Researcher: How does the starting antibody Fv sit on its target, a DUF1858 domain-containing protein from Chloroflexota?

Target: MKDEIVAHSLPTSDMTVAEVLEYWPETVSVFQDFKTACVGCVMAPFDTMSDVARIYQLELSEIIEALHRAVKMADQDGGPATD

Starting design: VH: EVQLQESGPSLVKPSQTLSLTCSVTGDSITSGIWSWIRKFPGNKLEYMGYIGSSGSTYYHPSLKSRISITRDTSKNQYYLQLNSVTTEDTATYYCARNPNAYWGQGTSVTVSS VL: DIVLTQSPATLSVTPGDSVSLSCRASQSIGQRLHWYQQKSHESPRLLIKYVNERLSGIPSRFSGSGSGTDFTLSINSVETEDFGMYFCQQTLELPPTFGGGTKLEIK

Modeller: It has no reliably predicted placement. All structures and outcomes here are computed, and none is an experimental measurement. Numbering runs sequentially along each chain, and the parent sequence means the best design so far.

Researcher: Does the antibody bind better with heavy-chain G52→L?

Modeller: Yes, far better in the prediction. A defined pose appears, with this CDR-H2 leucine against target E19 and E22. Leucine may cover the glutamates' hydrocarbon stems and steady a loop that glycine leaves flexible. The edit is kept.

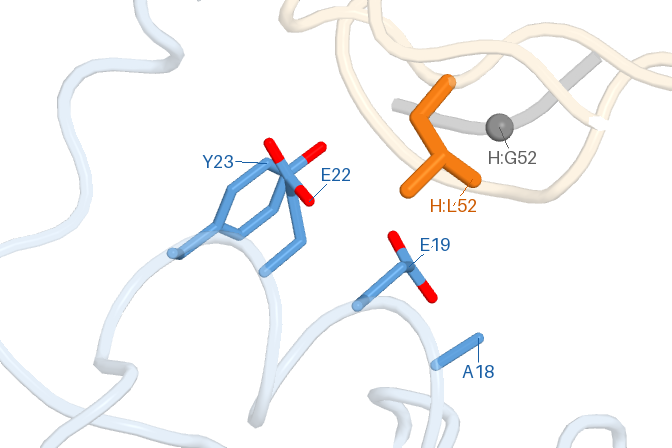
Heavy-chain G52→L beside target E19 and E22, with the old side chain gray, the new one orange and target residues blue. Throughout, dashed lines are the polar contacts of just the one model drawn; the text follows the consensus of the predictions, so the two can differ.

Researcher: Does heavy-chain L52→G/N98→R retain less affinity than the parent sequence?

Modeller: Yes, it is predicted to retain far less. The pose becomes uncertain. Leucine's packing is gone, and arginine replaces a CDR-H3 asparagine that touches target F46. Since this restores the starting glycine, R98 evidently cannot stand in for L52.

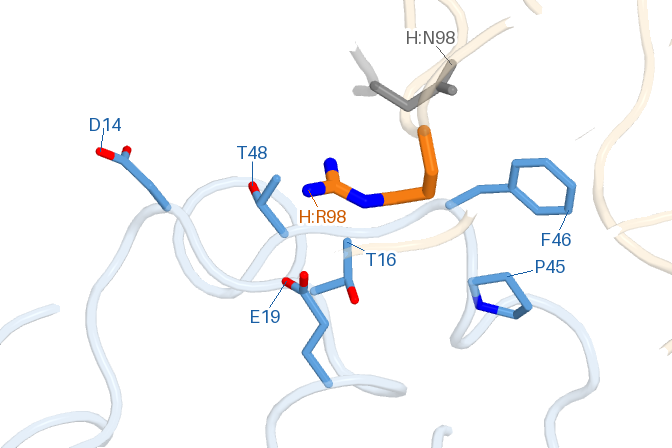
Heavy-chain N98→R with target T16, E19 and F46.

Researcher: If the parent sequence acquires light-chain E53→Y, which way does binding move?

Modeller: Downward, the prediction says. Tyrosine in CDR-L2 still lies against target R54, but cannot make glutamate's salt bridge, which probably explains the loss. The pose also shifts, rearranging heavy-chain contacts.

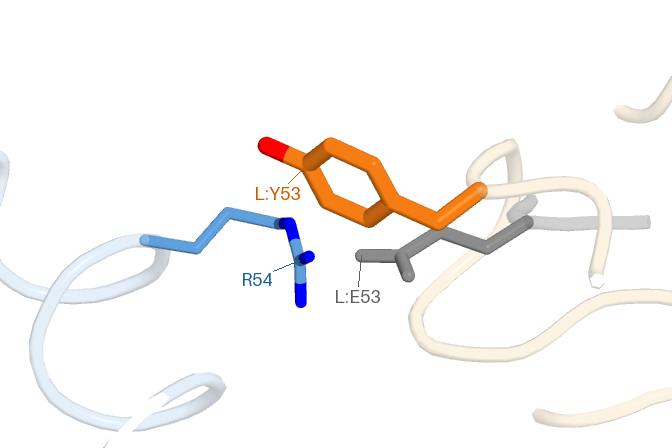
Light-chain E53→Y beside target R54.

Researcher: Would heavy-chain T30→I be a gain or a loss?

Modeller: A large predicted loss, leaving no dependable pose. This CDR-H1 threonine only grazes target H8, so its contacts don't explain the result.

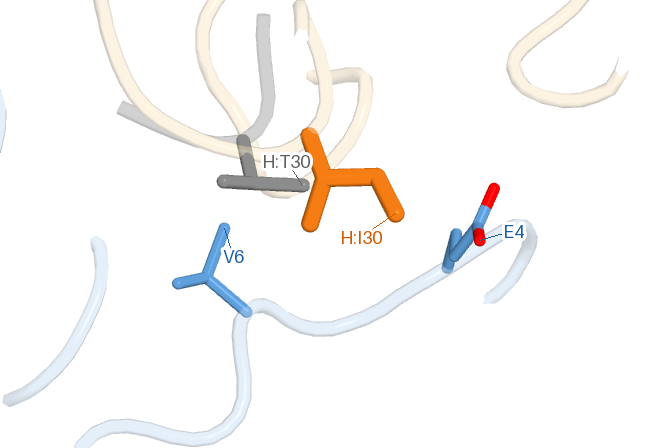
Heavy-chain T30→I, overlaid on the parent pose, near target E4 and V6.

Researcher: Is binding better with heavy-chain Y50→F?

Modeller: No, it is modelled as far worse, and the placement becomes unreliable. This CDR-H2 tyrosine rests against target F46. Phenylalanine keeps the ring, so the hydroxyl seems to matter, though the target contacts don't show why.

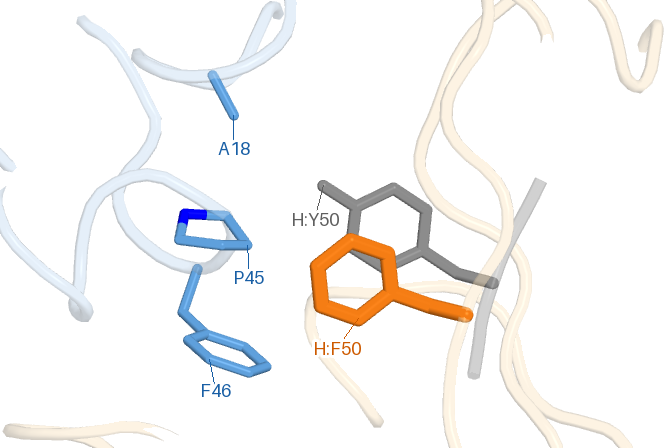
Heavy-chain Y50→F with target A18, P45 and F46.

Researcher: Does light-chain E53→L/L94→H hold less affinity than the parent sequence?

Modeller: Yes, far less is expected. Leucine 53 touches target R54 without the salt bridge, while CDR-L3 position 94 trades target P45 and F46 for V42. The pose shifts, and heavy-chain I33 also leaves target F46. Either edit could contribute.

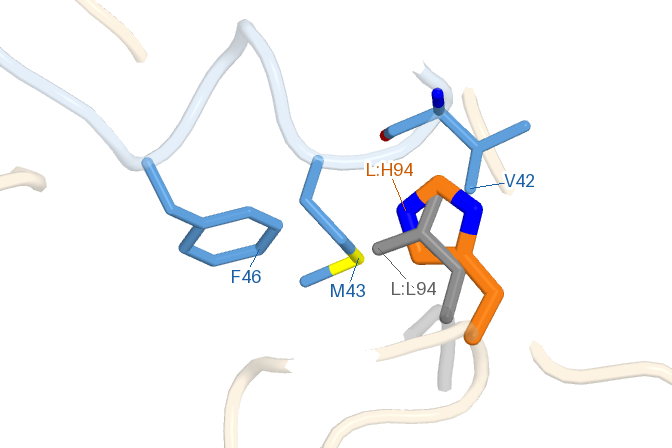
Light-chain L94→H near target V42, M43 and F46, with the old binder overlaid on the new pose.

Researcher: Suppose the parent sequence takes heavy-chain T30→S/S56→D. Where does binding go?

Modeller: Sharply downward in the prediction, with no settled pose. Heavy-chain S56 hydrogen-bonds to target E22, which aspartate would probably repel. But position 30 is also sensitive despite hardly reaching the target, so the blame can't be assigned.

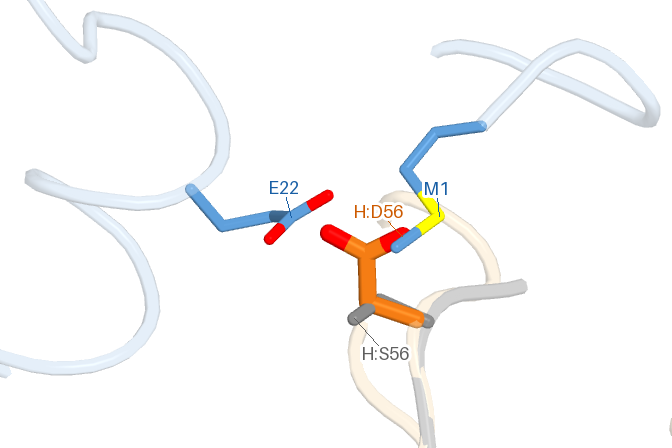
Heavy-chain S56→D, overlaid on the parent pose, near target M1 and E22.

Researcher: Is light-chain R32→A a gain or a loss?

Modeller: A predicted loss. This CDR-L1 arginine forms a salt bridge with target D47, hydrogen-bonds to target Y56 and the V42 backbone, and touches A44. Alanine makes no lasting contact, presumably being too short. Heavy-chain L52 also loses target E19.

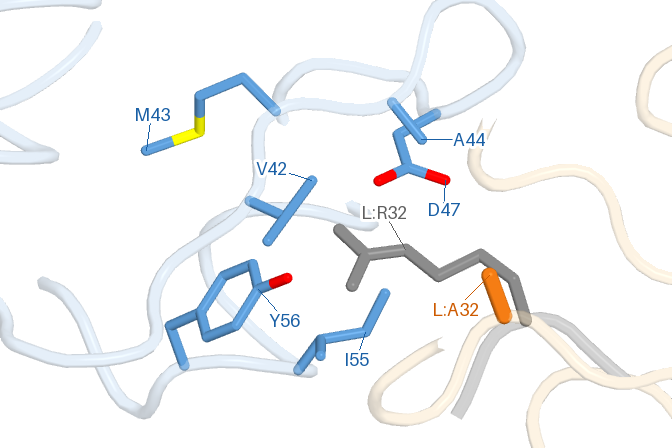
Light-chain R32→A with target V42, A44, D47 and Y56.

Researcher: Does heavy-chain S54→D improve binding?

Modeller: No, computed binding is far worse, and no trustworthy pose remains. The CDR-H2 serine lies against target Y23. Aspartate would bring negative charge near target E22, so repulsion is a plausible cause.

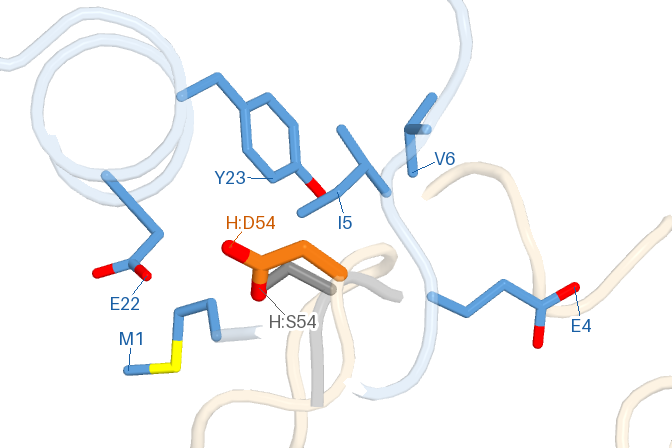
Heavy-chain S54→D, overlaid on the parent pose, near target E4, E22 and Y23.

Researcher: Does heavy-chain N98→Y retain less affinity than the parent sequence?

Modeller: No, it is predicted to hold more, and the edit is kept. Both residues touch target F46, but tyrosine probably offers that ring a broader, aromatic surface. Light-chain K49 also no longer sits close to target R54, which may ease repulsion.

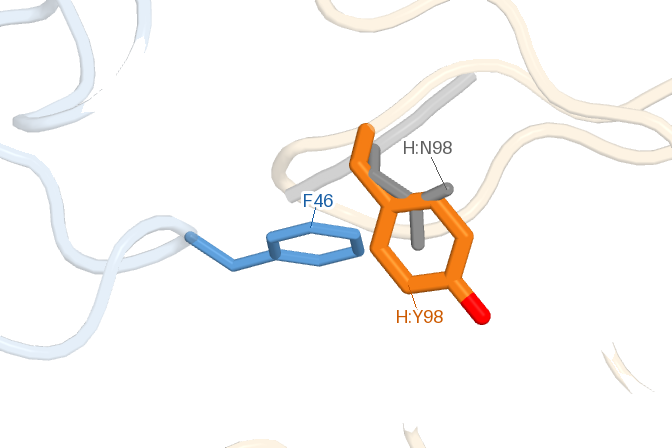
Heavy-chain N98→Y beside target F46.

Researcher: If light-chain Y50→F is added, which way does binding move?

Modeller: Probably nowhere; the prediction stays about level. The CDR-L2 ring still packs against target D47, D51 and I55, though the hydrogen bonds to both aspartates vanish. Packing seems to matter more than the hydroxyl here. The parent sequence keeps tyrosine.

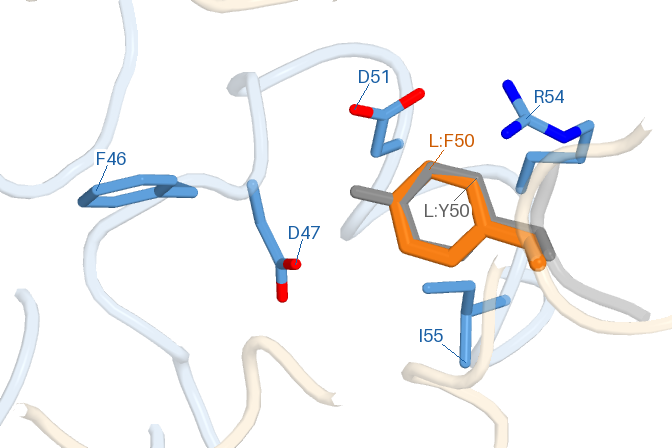
Light-chain Y50→F with target D47, D51 and I55.

Researcher: Would heavy-chain Y50→G be a gain or a loss?

Modeller: A large computed loss, with the placement in doubt. Glycine removes the ring that meets target F46 and may loosen the backbone. Since phenylalanine also fails, the position appears to need the whole tyrosine.

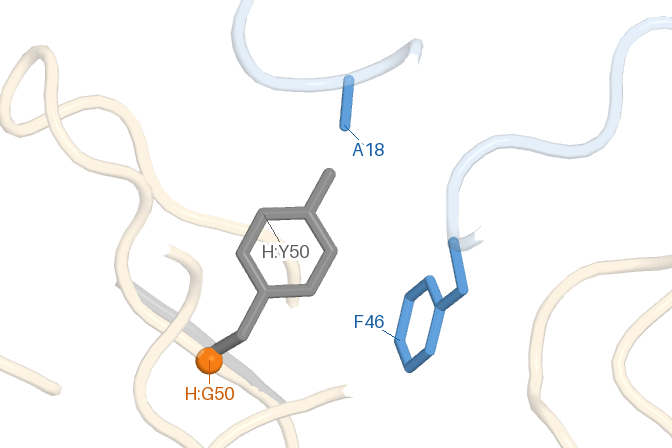
Heavy-chain Y50→G, overlaid on the parent pose, near target A18 and F46.

Researcher: Does the antibody bind better with heavy-chain S31→W/S54→A?

Modeller: Yes, better as modelled, and both edits carry forward. Serine 31 only brushes target E19, whereas tryptophan reaches target H8 and M15. Position 54 moves from target Y23 to E22, which now takes hydrogen bonds from the backbones of heavy-chain A54, G55 and S56. Heavy-chain L52 gains target A18, while heavy-chain S53 loses a hydrogen bond to target Y23. Both the added surface and the cradled glutamate may help.

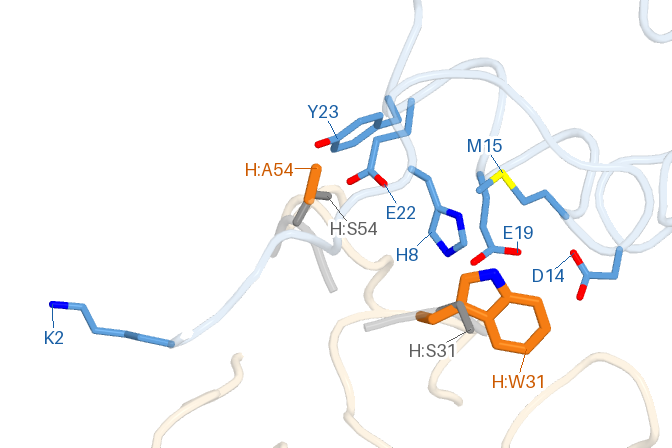
Heavy-chain S31→W/S54→A with target H8, M15, E19, E22 and Y23.

Researcher: Does heavy-chain S53→R/light-chain R32→H keep less affinity than the parent sequence?

Modeller: No, predicted affinity rises, and both edits stay. Heavy-chain 53 goes from skimming target E19 and E22 to lying against Y23. Light-chain H32 gives up arginine's salt bridge and wider network, but hydrogen-bonds to target D47 and touches I55. Neither edit can be credited alone.

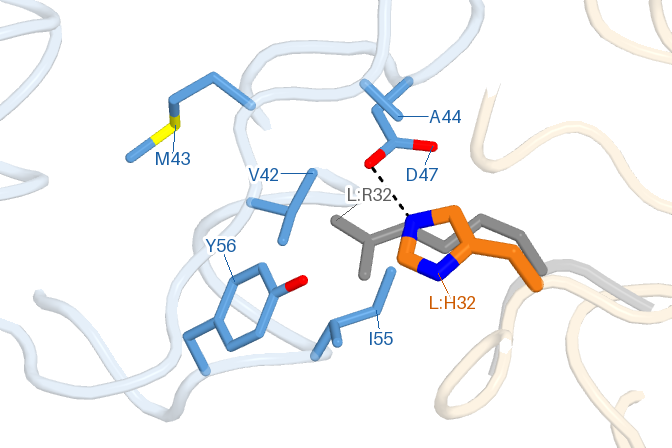
Light-chain R32→H with target V42, D47, I55 and Y56.

Researcher: Were the parent sequence to acquire light-chain L92→F, where would binding go?

Modeller: Most likely nowhere; it is modelled as about the same. Either side chain at this CDR-L3 position touches target V42, and the larger ring finds no new partner. Leucine stays.

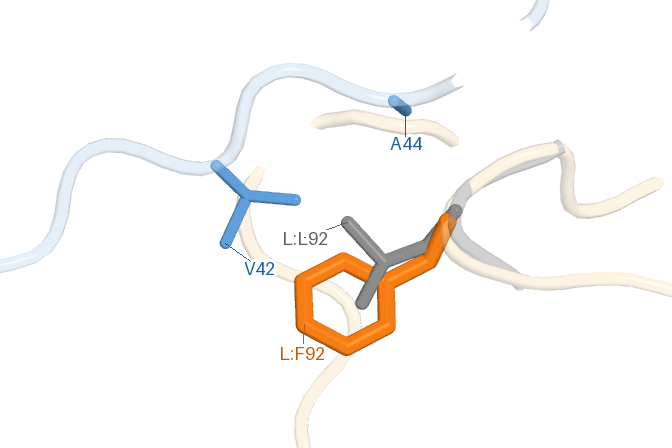
Light-chain L92→F beside target V42 and A44.

Researcher: Is light-chain Y50→R a gain or a loss?

Modeller: A loss, by prediction. Arginine gains a salt bridge to target D51 and keeps I55, but leaves D47 and comes close to the positive target R54. Repulsion and the missing ring probably outweigh the new charge pair.

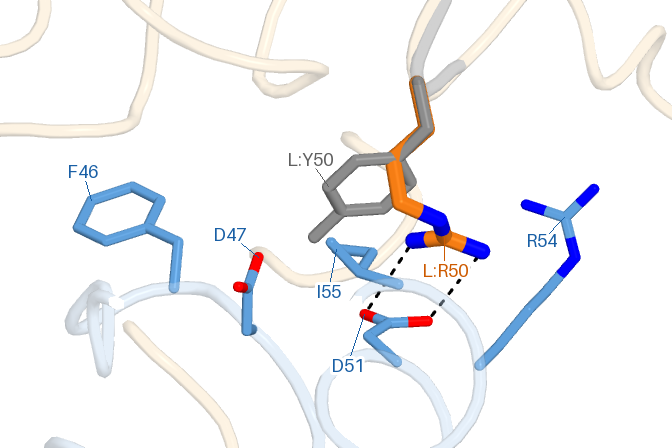
Light-chain Y50→R with target D47, D51, R54 and I55.

Researcher: Is binding better with heavy-chain W31→S/light-chain H32→R?

Modeller: No, it is expected to be worse. The tryptophan by now covers target H8, M15, E19, Y23 and W24, while serine scarcely reaches E19. Arginine recovers its earlier network around target D47, so lost tryptophan packing is the likelier cause, though the pair doesn't isolate it.

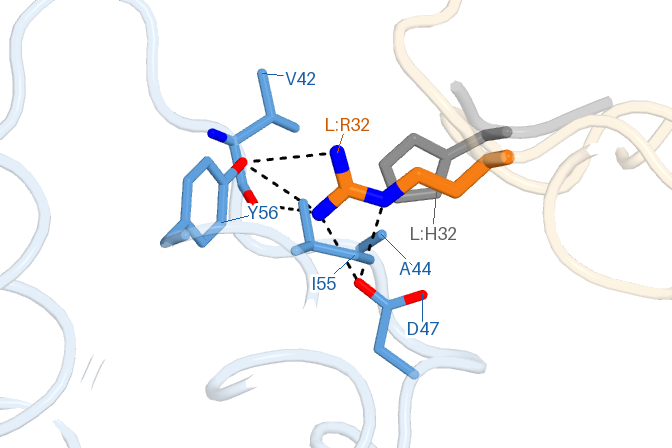
Light-chain H32→R with target V42, A44, D47 and Y56.

Researcher: Does heavy-chain Y50→M/light-chain Y50→K retain less affinity than the parent sequence?

Modeller: Yes, far less in the prediction, with no clear pose. The heavy chain loses a ring against target F46, and the light chain loses one against target D47, D51 and I55. Earlier single edits suggest that both changes could hurt.

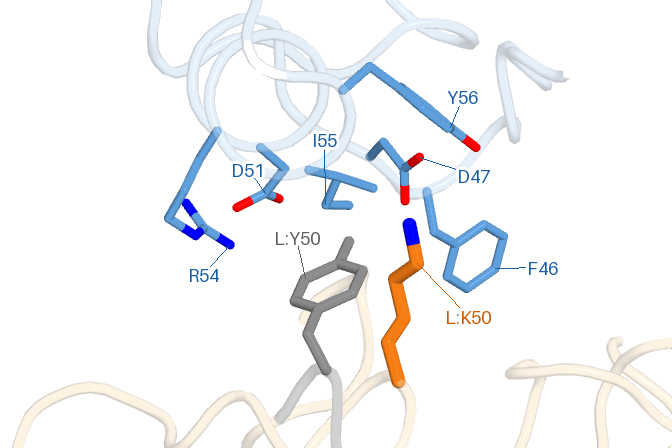
Light-chain Y50→K, overlaid on the parent pose, near target D47, D51, R54 and I55.

Researcher: Which design is best overall?

Modeller: The one carrying heavy-chain S31→W/G52→L/S53→R/S54→A/N98→Y and light-chain R32→H. It is predicted to bind far better than the start, with a confidently modelled interface.

Final design: VH: EVQLQESGPSLVKPSQTLSLTCSVTGDSITWGIWSWIRKFPGNKLEYMGYILRAGSTYYHPSLKSRISITRDTSKNQYYLQLNSVTTEDTATYYCARYPNAYWGQGTSVTVSS VL: DIVLTQSPATLSVTPGDSVSLSCRASQSIGQHLHWYQQKSHESPRLLIKYVNERLSGIPSRFSGSGSGTDFTLSINSVETEDFGMYFCQQTLELPPTFGGGTKLEIK

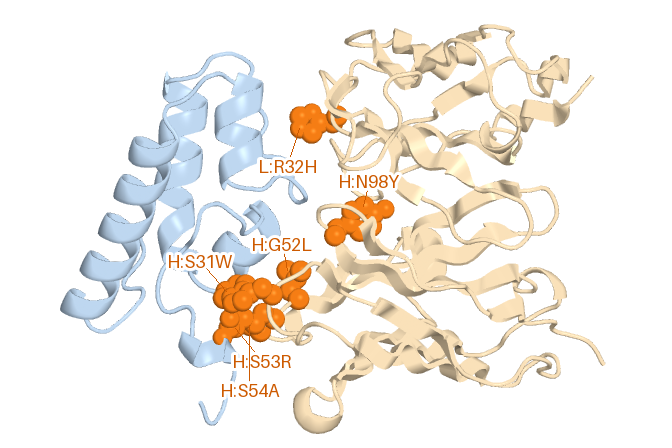
The whole final complex, with the target pale blue, the binder pale orange and side chains that differ from the start as orange spheres.

Researcher: What does this target want from a binder?

Modeller: The predictions favor an aromatic, largely nonpolar surround for target F46, supplied by heavy-chain I33, Y47, Y50 and Y98 with light-chain T91 and P96. Tyrosine is the best residue tried at both heavy-chain 50 and 98.

Along the target helix bearing E19, E22 and Y23, they favor leucine at heavy-chain 52 and a CDR-H2 backbone that hydrogen-bonds to target E22. A broad tryptophan at heavy-chain 31 is favored together with a small alanine at 54, as is heavy-chain R53 with light-chain H32, though that evidence comes from pairs.

On the light chain, they favor a hydrogen-bond donor at 32 for target D47, an aromatic ring at 50 against target D47, D51 and I55, and glutamate at 53 opposite target R54.

They disfavor aspartate in CDR-H2 near target E22, positive charge at light-chain 50, alanine at light-chain 32 and glycine at heavy-chain 52. Heavy-chain T30 and Y50 are best left alone, since even modest changes there cost the predicted pose.